# Reshaping a nanobody against a bacterial helix-turn-helix protein

The starting design was a 122-residue nanobody set against a DNA-binding helix-turn-helix protein from Lachnospiraceae. All the structures and binding effects described here came from computation, and none was measured.

Target sequence: MYFHYLFSVAQEGLKLTSSEKSIAARVREYVDEHYQEDIGRESLEEILYFDPDYTSRLFKKEMGVSFMTYVIQKRIREARRLLAHTNQPINRIAAWVGYENYSYFTRLFKREVGMTPAEYRAMKRSDRG

Starting nanobody: QVQLQESGGGLVQAGGSLRLSCAASGNISNILTMGWYRQAPGKERELVAGIYGDGITIYADSVKGRFTISRDNAKNTVYLQMNSLKPEDTAVYYCAVNIRLPGSRSGRKSYWGQGTQVTVSS

The predicted pose of the binder on its target:
């Protein structure tokens, strides 16, 4: 539904609906569907059709974090969900959210969340009782 | 490029069953994952079930034992058999595929279907 809404707005006379969405909202919606991809700053050019440097600065001004930090945060949020709500091995969860290097994913997760994926899962399973 | 078409949604009574299909266009190679997500009004999109390229499956705890994901490689189609449906399963269901880009160790491309509505009445 969400990407259908965006696509429909782009095709059907968009000024009212598109003008109501911030650049940050359009980037967030893109990242929601593409965070598993090999995303770089050039992805902003595809989303917004503007110079990547300008778009990156505008996104950071509106969101308070860089575009690439936001992508990492989205991937980590999705990994947290999978850790809490599935029994999949951690290396499989890393691959699912877009990380082929398990050791890198584990270090990144610990940096962003404050604990390892295994510790996080143990905590969330204890909370669920 | 890959295009995905979902079908099989609809209205069903609680306790009923539906089978969703997701047909992919063309010959899909280098598949990393295929899966089903759902999004209810006012909620974030969540993974329901998925299949890795090697055939290993993943299920959300909320659907495990009720839903079964399967794949027909000859038809480039993934299925979601949904049994014992509950009103809380009501959502738009989306099919998604991730492939490995040729010549890249880590390159990925994501494709999404347009979604199919599933409504479970009590």
């Amino acid at each position: 539904m969400y990407f259908h809404y965006l696509f429909s707005v782009a095709q059907e006379g968009l000024k009212l609906t598109s003008s109501e969405k911030s650049i940050a909202a359009r980037v967030r919606e893109y990242v929601d569907e593409h965070y598993q991809e090999d995303i770089g700053r050039e992805s902003l050019e595809e989303i917004l059709y503007f110079d990547p440097d300008y778009t990156s600065r505008l996104f950071k001004k509106e969101m308070g974090v860089s575009f690439m930090t936001y992508v990492i945060q989205k991937r980590i949020r999705e990994a947290r969900r999978l850790l809490a709500h599935t029994n999949q091995p951690i290396n499989r969860i890393a691959a699912w959210v877009g990380y082929e290097n398990y050791s890198y994913f584990t270090r990144l997760f610990k940096r962003e969340v404050g604990m390892t994926p295994a510790e996080y899962r143990a905590m969330k399973r204890s909370d669920r009782g | 490029q890959v295009q995905l078409q979902e079908s099989g949604g609809g209205l069903v009574q609680a306790g009923g069953s539906l089978r969703l299909s997701c047909a992919a266009s063309g010959n899909i190679s280098n598949i990393l994952t295929m899966g089903w997500y759902r999004q209810a009004p006012g909620k974030e999109r969540e993974l329901v079930a998925g299949i890795y390229g090697d055939g290993i499956t993943i299920y959300a705890d909320s659907v495990k034992g009720r839903f079964t994901i399967s794949r027909d490689n000859a038809k480039n189609t993934v299925y979601l058999q949904m049994n014992s449906l509950k009103p809380e399963d009501t959502a738009v269901y989306y099919c998604a595929v991730n492939i490995r880009l040729p010549g890249s160790r880590s390159g990925r491309k994501s494709y999404w279907g347009q979604g199919t509505q599933v409504t479970v009445s009590s």

Numbering runs sequentially along each chain and follows no antibody convention.

The nanobody used its framework as well as its loops. Its T33, Y37, L47, Y52 and I58 gathered around the target's W96, while CDR2 lay along the target's Q88 and R92. CDR3 reached the target's loop residues Q36, E37 and E100. In the framework, E44 and R45 formed salt bridges with the target's R81 and E33, respectively, and D61 met the target's H85 backbone to backbone.

Each variant was built on the baseline, meaning the best design up to that point, and compared with it.

## 1. S to R at position 106

The first swap put arginine in place of S106, a CDR3 residue that only grazed the target's D38. After it, the binder was predicted to bind far more loosely, and the baseline stood.

The variant had no reliable placement on the target. Arginine near an aspartate looks attractive, and the old contacts do not explain the loss.

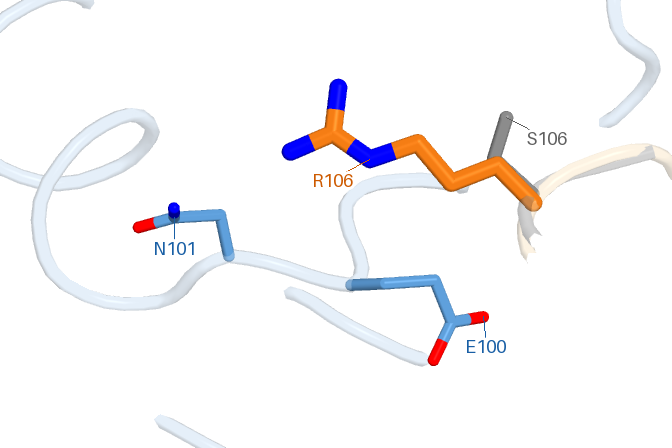
S to R at position 106, laid onto the earlier pose near the target's E100 and N101, with the old side chain gray, the new one orange and target residues blue. Throughout, dashed lines are the polar contacts of just the one model drawn; the description keeps to bonds found in a majority of the models.

## 2. N to S at position 30 and I to M at position 58

In CDR1, N30 had no steady contact with the target. In CDR2, I58 rested against the target's T86, Q88 and W96. The predicted effect of swapping both was beneficial, and this variant became the baseline.

S30 likewise made no steady contact, M58 kept the same neighbors, and the binder's T57 lost a backbone hydrogen bond to the target's Q88. Flexible methionine may have fitted better than branched isoleucine, but neither swap can be credited alone.

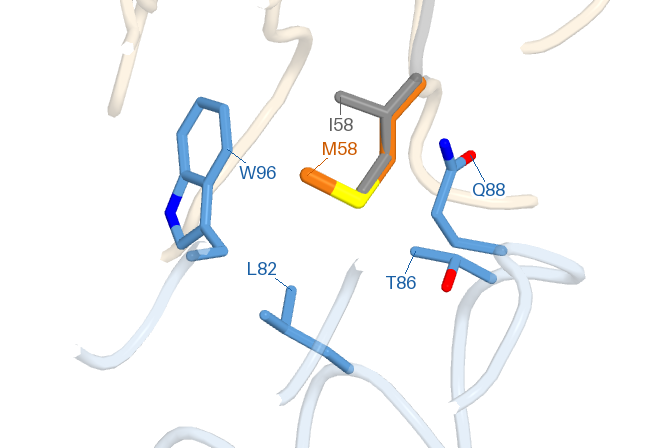
I to M at position 58, with the target's L82, T86, Q88 and W96.

## 3. R to Q at position 108

R108 in CDR3 lay against the target's E37 and G98 and hydrogen-bonded to the backbone of its A95. With glutamine there, predicted affinity stood above the baseline's, and the swap was carried forward.

Q108 settled against the target's Q36 instead. The binder's N98 no longer leaned on that residue, nor its E44 on the target's R81. A shorter, neutral side chain may have been easier to accommodate, though the contacts offer no clear reason for the gain.

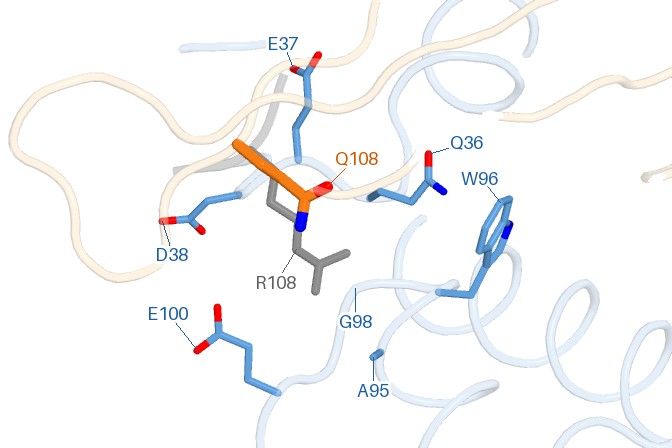
R to Q at position 108, with target residues including Q36, E37, A95 and G98.

## 4. Y to F at position 52

Y52 in CDR2 pressed against the target's R92 and W96 and hydrogen-bonded to the R92 backbone. Changing it to phenylalanine greatly weakened predicted binding, and the swap was dropped.

No convincing complex emerged. Phenylalanine keeps the ring and lacks only the hydroxyl, which suggests that the hydrogen bond helped anchor CDR2.

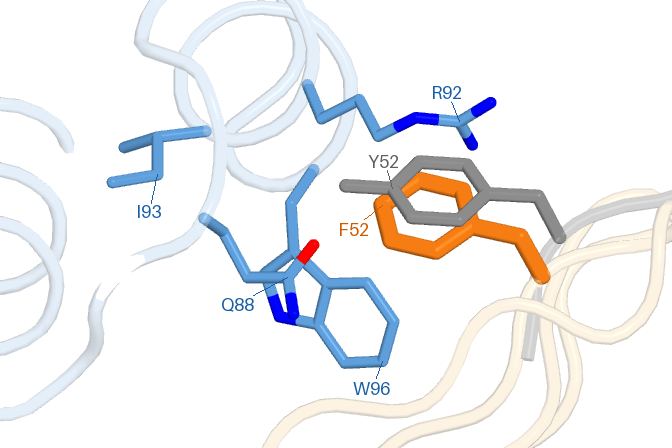
Y to F at position 52, with the target's Q88, R92, I93 and W96.

## 5. Y to W at position 52 and T to S at position 57

This variant gave tryptophan the place of Y52, beside the target's R92 and W96, and trimmed T57, which just brushed the target's Q88. Predicted binding suffered badly, so neither swap was kept.

The binder's position became uncertain. Tryptophan is bulkier and cannot put a hydrogen-bond donor where tyrosine does, a plausible cause, although S57 may have contributed.

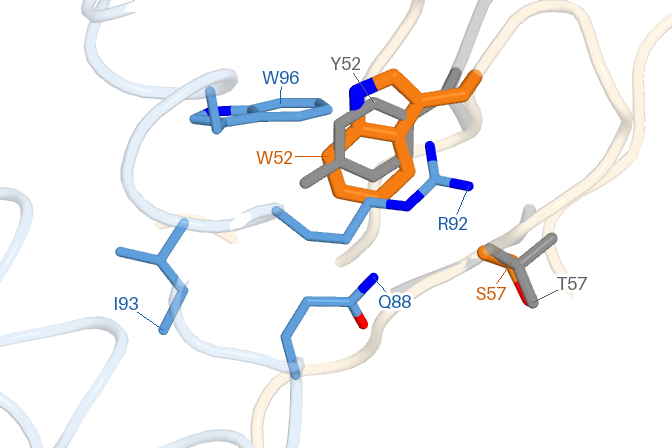
Y to W at position 52 and T to S at position 57, laid onto the earlier pose near the target's Q88, R92, I93 and W96.

## 6. Y to D at position 52

Aspartate next replaced the tyrosine that lay against the target's R92 and W96. The resulting binder was expected to bind much more loosely, and the baseline remained.

It could not be placed with confidence. A negative charge might suit R92, but aspartate probably fell short of the backbone and offered W96 no ring.

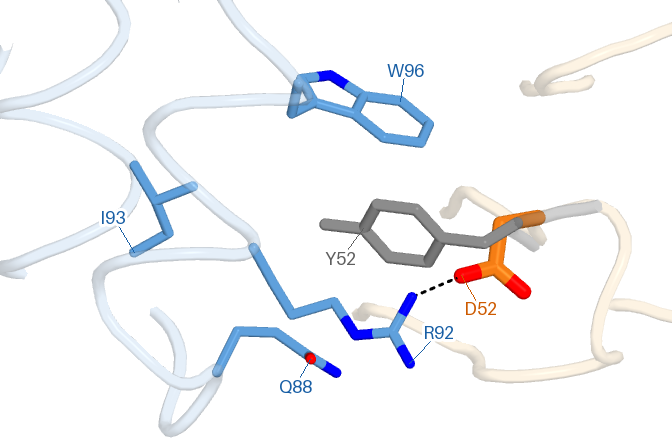
Y to D at position 52, with the target's Q88, R92, I93 and W96.

## 7. G to F at position 35

G35, at the end of CDR1, lay at the very edge of contact with the target's W96. The computed effect of phenylalanine here was severely detrimental, and glycine stayed.

The variant found no dependable binding mode. Glycine probably left room for the target's tryptophan, room that a new ring would have filled.

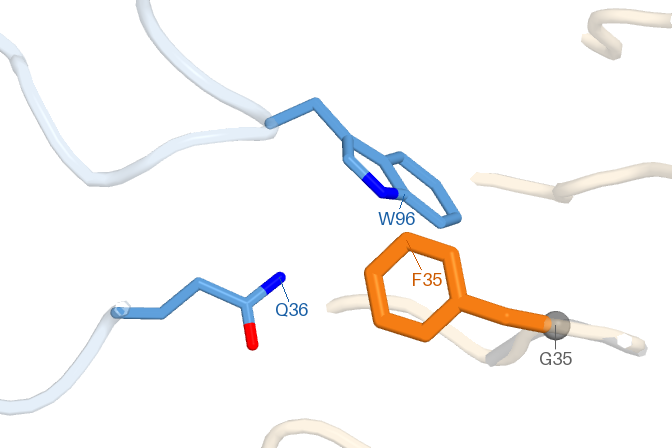
G to F at position 35, laid onto the earlier pose near the target's Q36 and W96.

## 8. Y to V at position 52

Here valine took over from the binder's Y52, the partner of the target's R92 and W96. Predicted affinity fell far below the baseline's, and the variant was set aside.

The model gave no trustworthy arrangement of the pair. Valine is hydrophobic, but presumably could replace neither the ring's broad surface nor its hydroxyl.

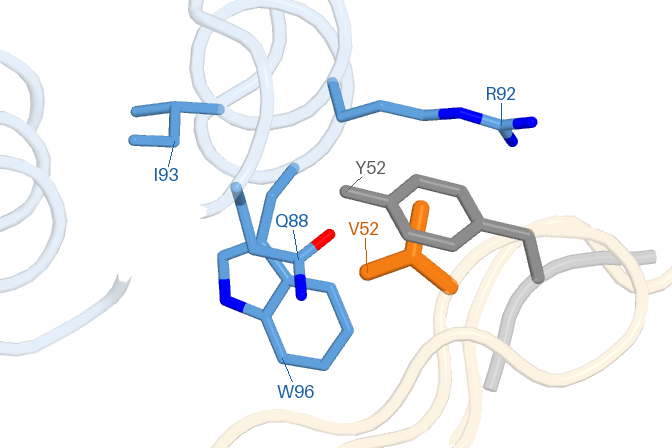
Y to V at position 52, with the target's Q88, R92, I93 and W96.

## 9. R to K at position 100

The binder's R100, in CDR3, formed a salt bridge with the target's E100. Swapping it for lysine sharply weakened modelled binding, so arginine was retained.

No well-defined complex remained, although the charge was unchanged. The bridge may have depended on arginine's longer reach and its flat guanidinium group, which can engage both oxygens of a carboxylate.

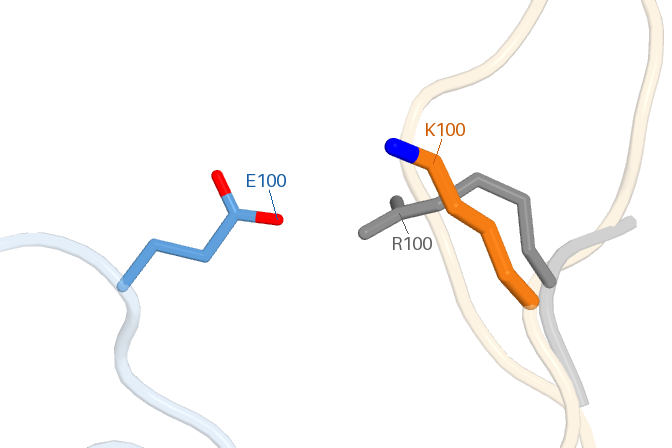
R to K at position 100, with the target's E100.

## 10. I to D at position 56

I56 in CDR2 leaned on the target's R92. With aspartate in its place, predicted binding improved, and this variant became the baseline.

D56 stayed against R92 and added a salt bridge to it, along with a hydrogen bond to the target's Q88. Elsewhere, the binder's M58 reached the target's L82, and its E44 again rested on the target's R81. The carboxylate likely satisfied charged and polar neighbors that isoleucine could only touch.

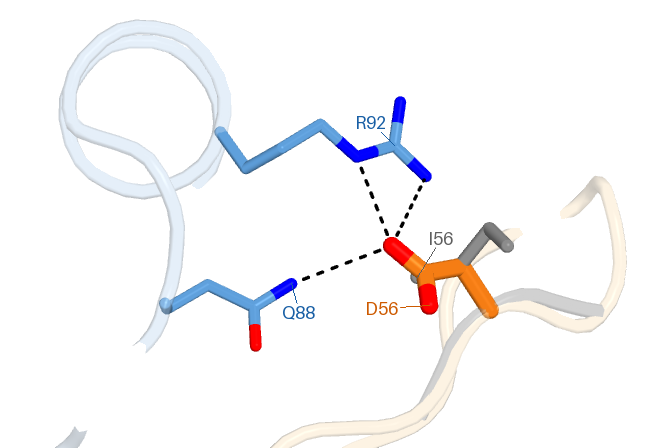
I to D at position 56, with the target's Q88 and R92.

## 11. Y to G at position 52 and S to G at position 110

Glycine replaced both Y52, against the target's R92 and W96, and S110 in CDR3, which touched the target's H34 and E37 and hydrogen-bonded to E37 through its backbone. The binder was then predicted to bind far more loosely, and both swaps were discarded.

Its placement was unresolved. Judging by earlier variants, losing the tyrosine could have been enough, so little can be said about G110.

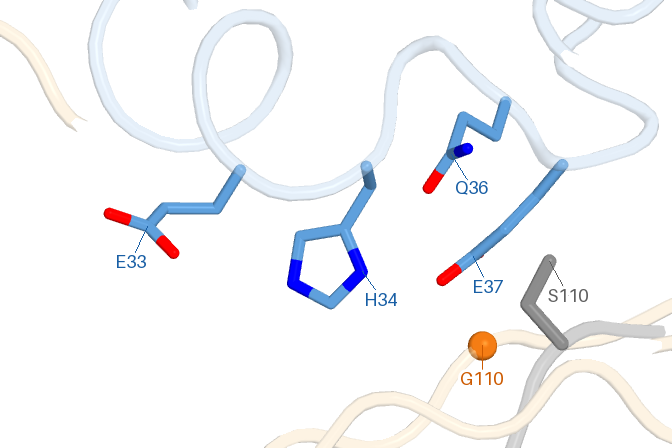
S to G at position 110, with the target's E33, H34, Q36 and E37.

## 12. D to S at position 56

Serine was substituted for D56, which bridged to the target's R92 and hydrogen-bonded to its Q88. The predicted effect on affinity was strongly detrimental, and aspartate stayed.

S56 still hydrogen-bonded to R92, but the salt bridge and the bond to Q88 were gone. The binder's E44 and R45 also lost contacts with the target's R81, and its M58 left the target's L82. Polarity alone seemed insufficient, and aspartate's charge and reach probably both mattered.

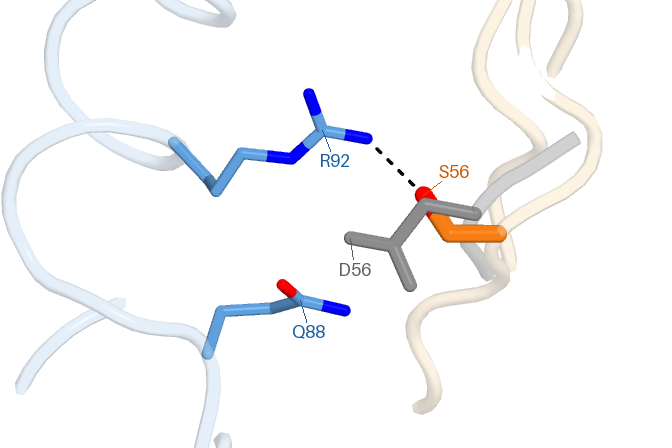
D to S at position 56, with the target's Q88 and R92.

## 13. Y to V at position 52 and Q to R at position 108

This variant put valine in place of Y52, beside the target's R92 and W96, and restored arginine in place of Q108, beside the target's Q36. Computed affinity stood well below the baseline's, and neither swap went forward.

No credible docking was found. Valine alone had done the same on an earlier baseline, so the arginine's share could not be judged.

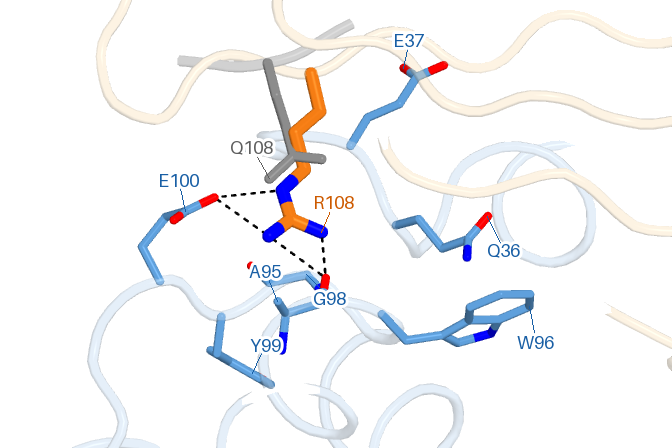
Q to R at position 108, with target residues including Q36, E37, A95 and E100.

## 14. M to F at position 58

By now the binder's M58 nestled among the target's L82, T86, Q88 and W96. Exchanging it for phenylalanine weakened predicted binding, though less drastically than the earlier losses, and methionine was kept.

F58 held on to T86, Q88 and W96 but missed L82, and the binder's E44 no longer lay against the target's R81. A rigid ring probably followed this surface less closely than a flexible chain.

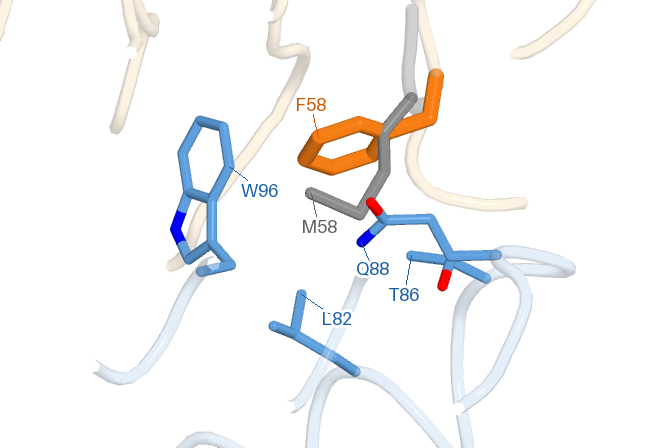
M to F at position 58, with the target's L82, T86, Q88 and W96.

## 15. T to A at position 33 and S to A at position 110

Alanine replaced the binder's T33, in CDR1 against the target's W96, and its S110, beside the target's H34 and E37. Expected binding suffered heavily, leaving the baseline unchanged.

The model could not settle on a bound position. A33 may have covered W96 less well, and A110 lacked a hydroxyl in polar surroundings, but the two effects could not be separated.

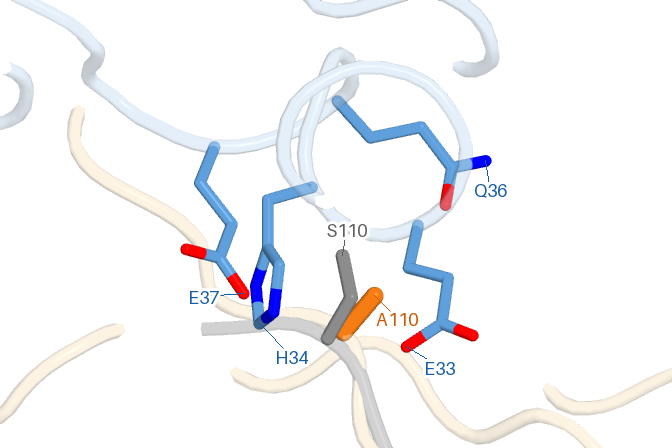
S to A at position 110, with the target's E33, H34, Q36 and E37.

## 16. D to I at position 56 and S to N at position 110

The binder's D56, partner to the target's Q88 and R92, reverted to isoleucine, while its S110, beside the target's H34 and E37, became asparagine. After these swaps, the binder was predicted to bind much more loosely, and both were dropped.

I56 merely leaned on R92, and the binder's M58 lost the target's L82. N110 kept the contacts with E37 and gained a hydrogen bond to the target's Q36, but left H34. Undoing the salt bridge likely explained part of the loss, and asparagine's own effect remained unknown.

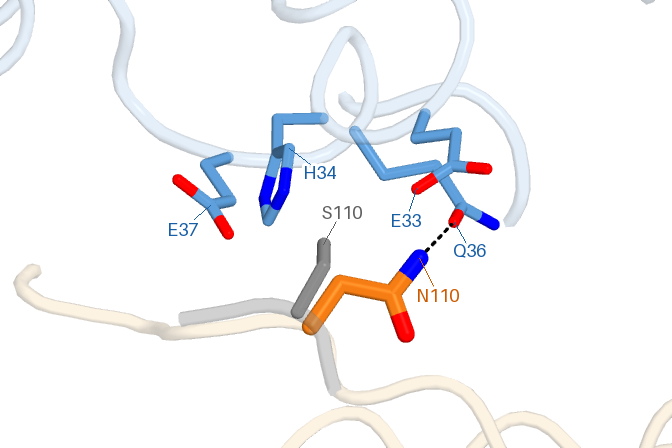
S to N at position 110, with the target's E33, H34, Q36 and E37.

## 17. G to I at position 50

G50 in CDR2 made only glancing contact with the target's W96. The modelled effect of isoleucine here was highly detrimental, and the swap was not kept.

The complex lost any well-defined geometry. As at position 35, the added bulk probably intruded on the space around W96.

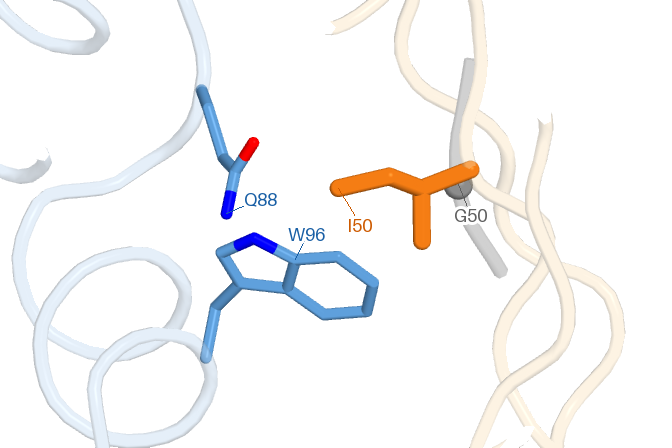
G to I at position 50, with the target's Q88 and W96.

## What this target wants from a binder

The best design was variant 10, predicted to bind far better than the start and modelled with a confident interface. It carried N to S at position 30, I to D at position 56, I to M at position 58 and R to Q at position 108.

Final nanobody: QVQLQESGGGLVQAGGSLRLSCAASGNISSILTMGWYRQAPGKERELVAGIYGDGDTMYADSVKGRFTISRDNAKNTVYLQMNSLKPEDTAVYYCAVNIRLPGSRSGQKSYWGQGTQVTVSS

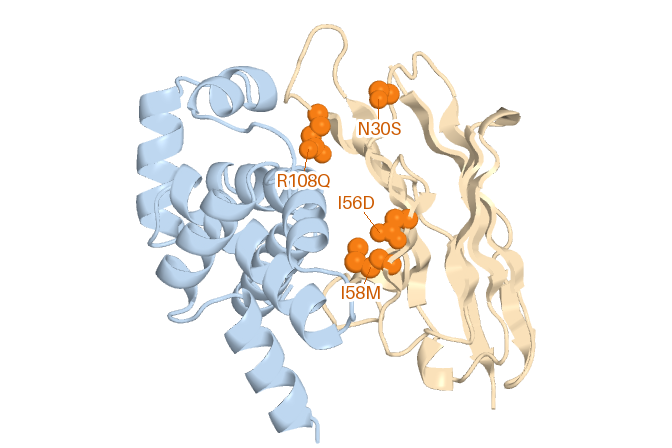
The whole final complex, with the target pale blue, the binder pale orange and the side chains that differ from the start as orange spheres.

The predictions favored a close-fitting cradle for the target's W96, lined by the binder's T33, Y37, L47, Y52 and M58, with glycines at positions 35 and 50 apparently leaving it room. Position 52 called for tyrosine, probably for both ring and hydroxyl. Position 56 did best with aspartate facing the target's R92 and Q88, and position 58 preferred methionine to phenylalanine.

In CDR3, the predictions favored arginine at position 100 to meet the target's E100, and neutral glutamine at position 108 beside its Q36. Serine remained at position 110, though it was never swapped alone. The framework's links to the target's E33, R81 and H85 persisted but were not tested directly.

The changes they disfavored were adding bulk at either glycine, replacing Y52, removing the charge at position 56, exchanging R100 for lysine and placing arginine at position 106.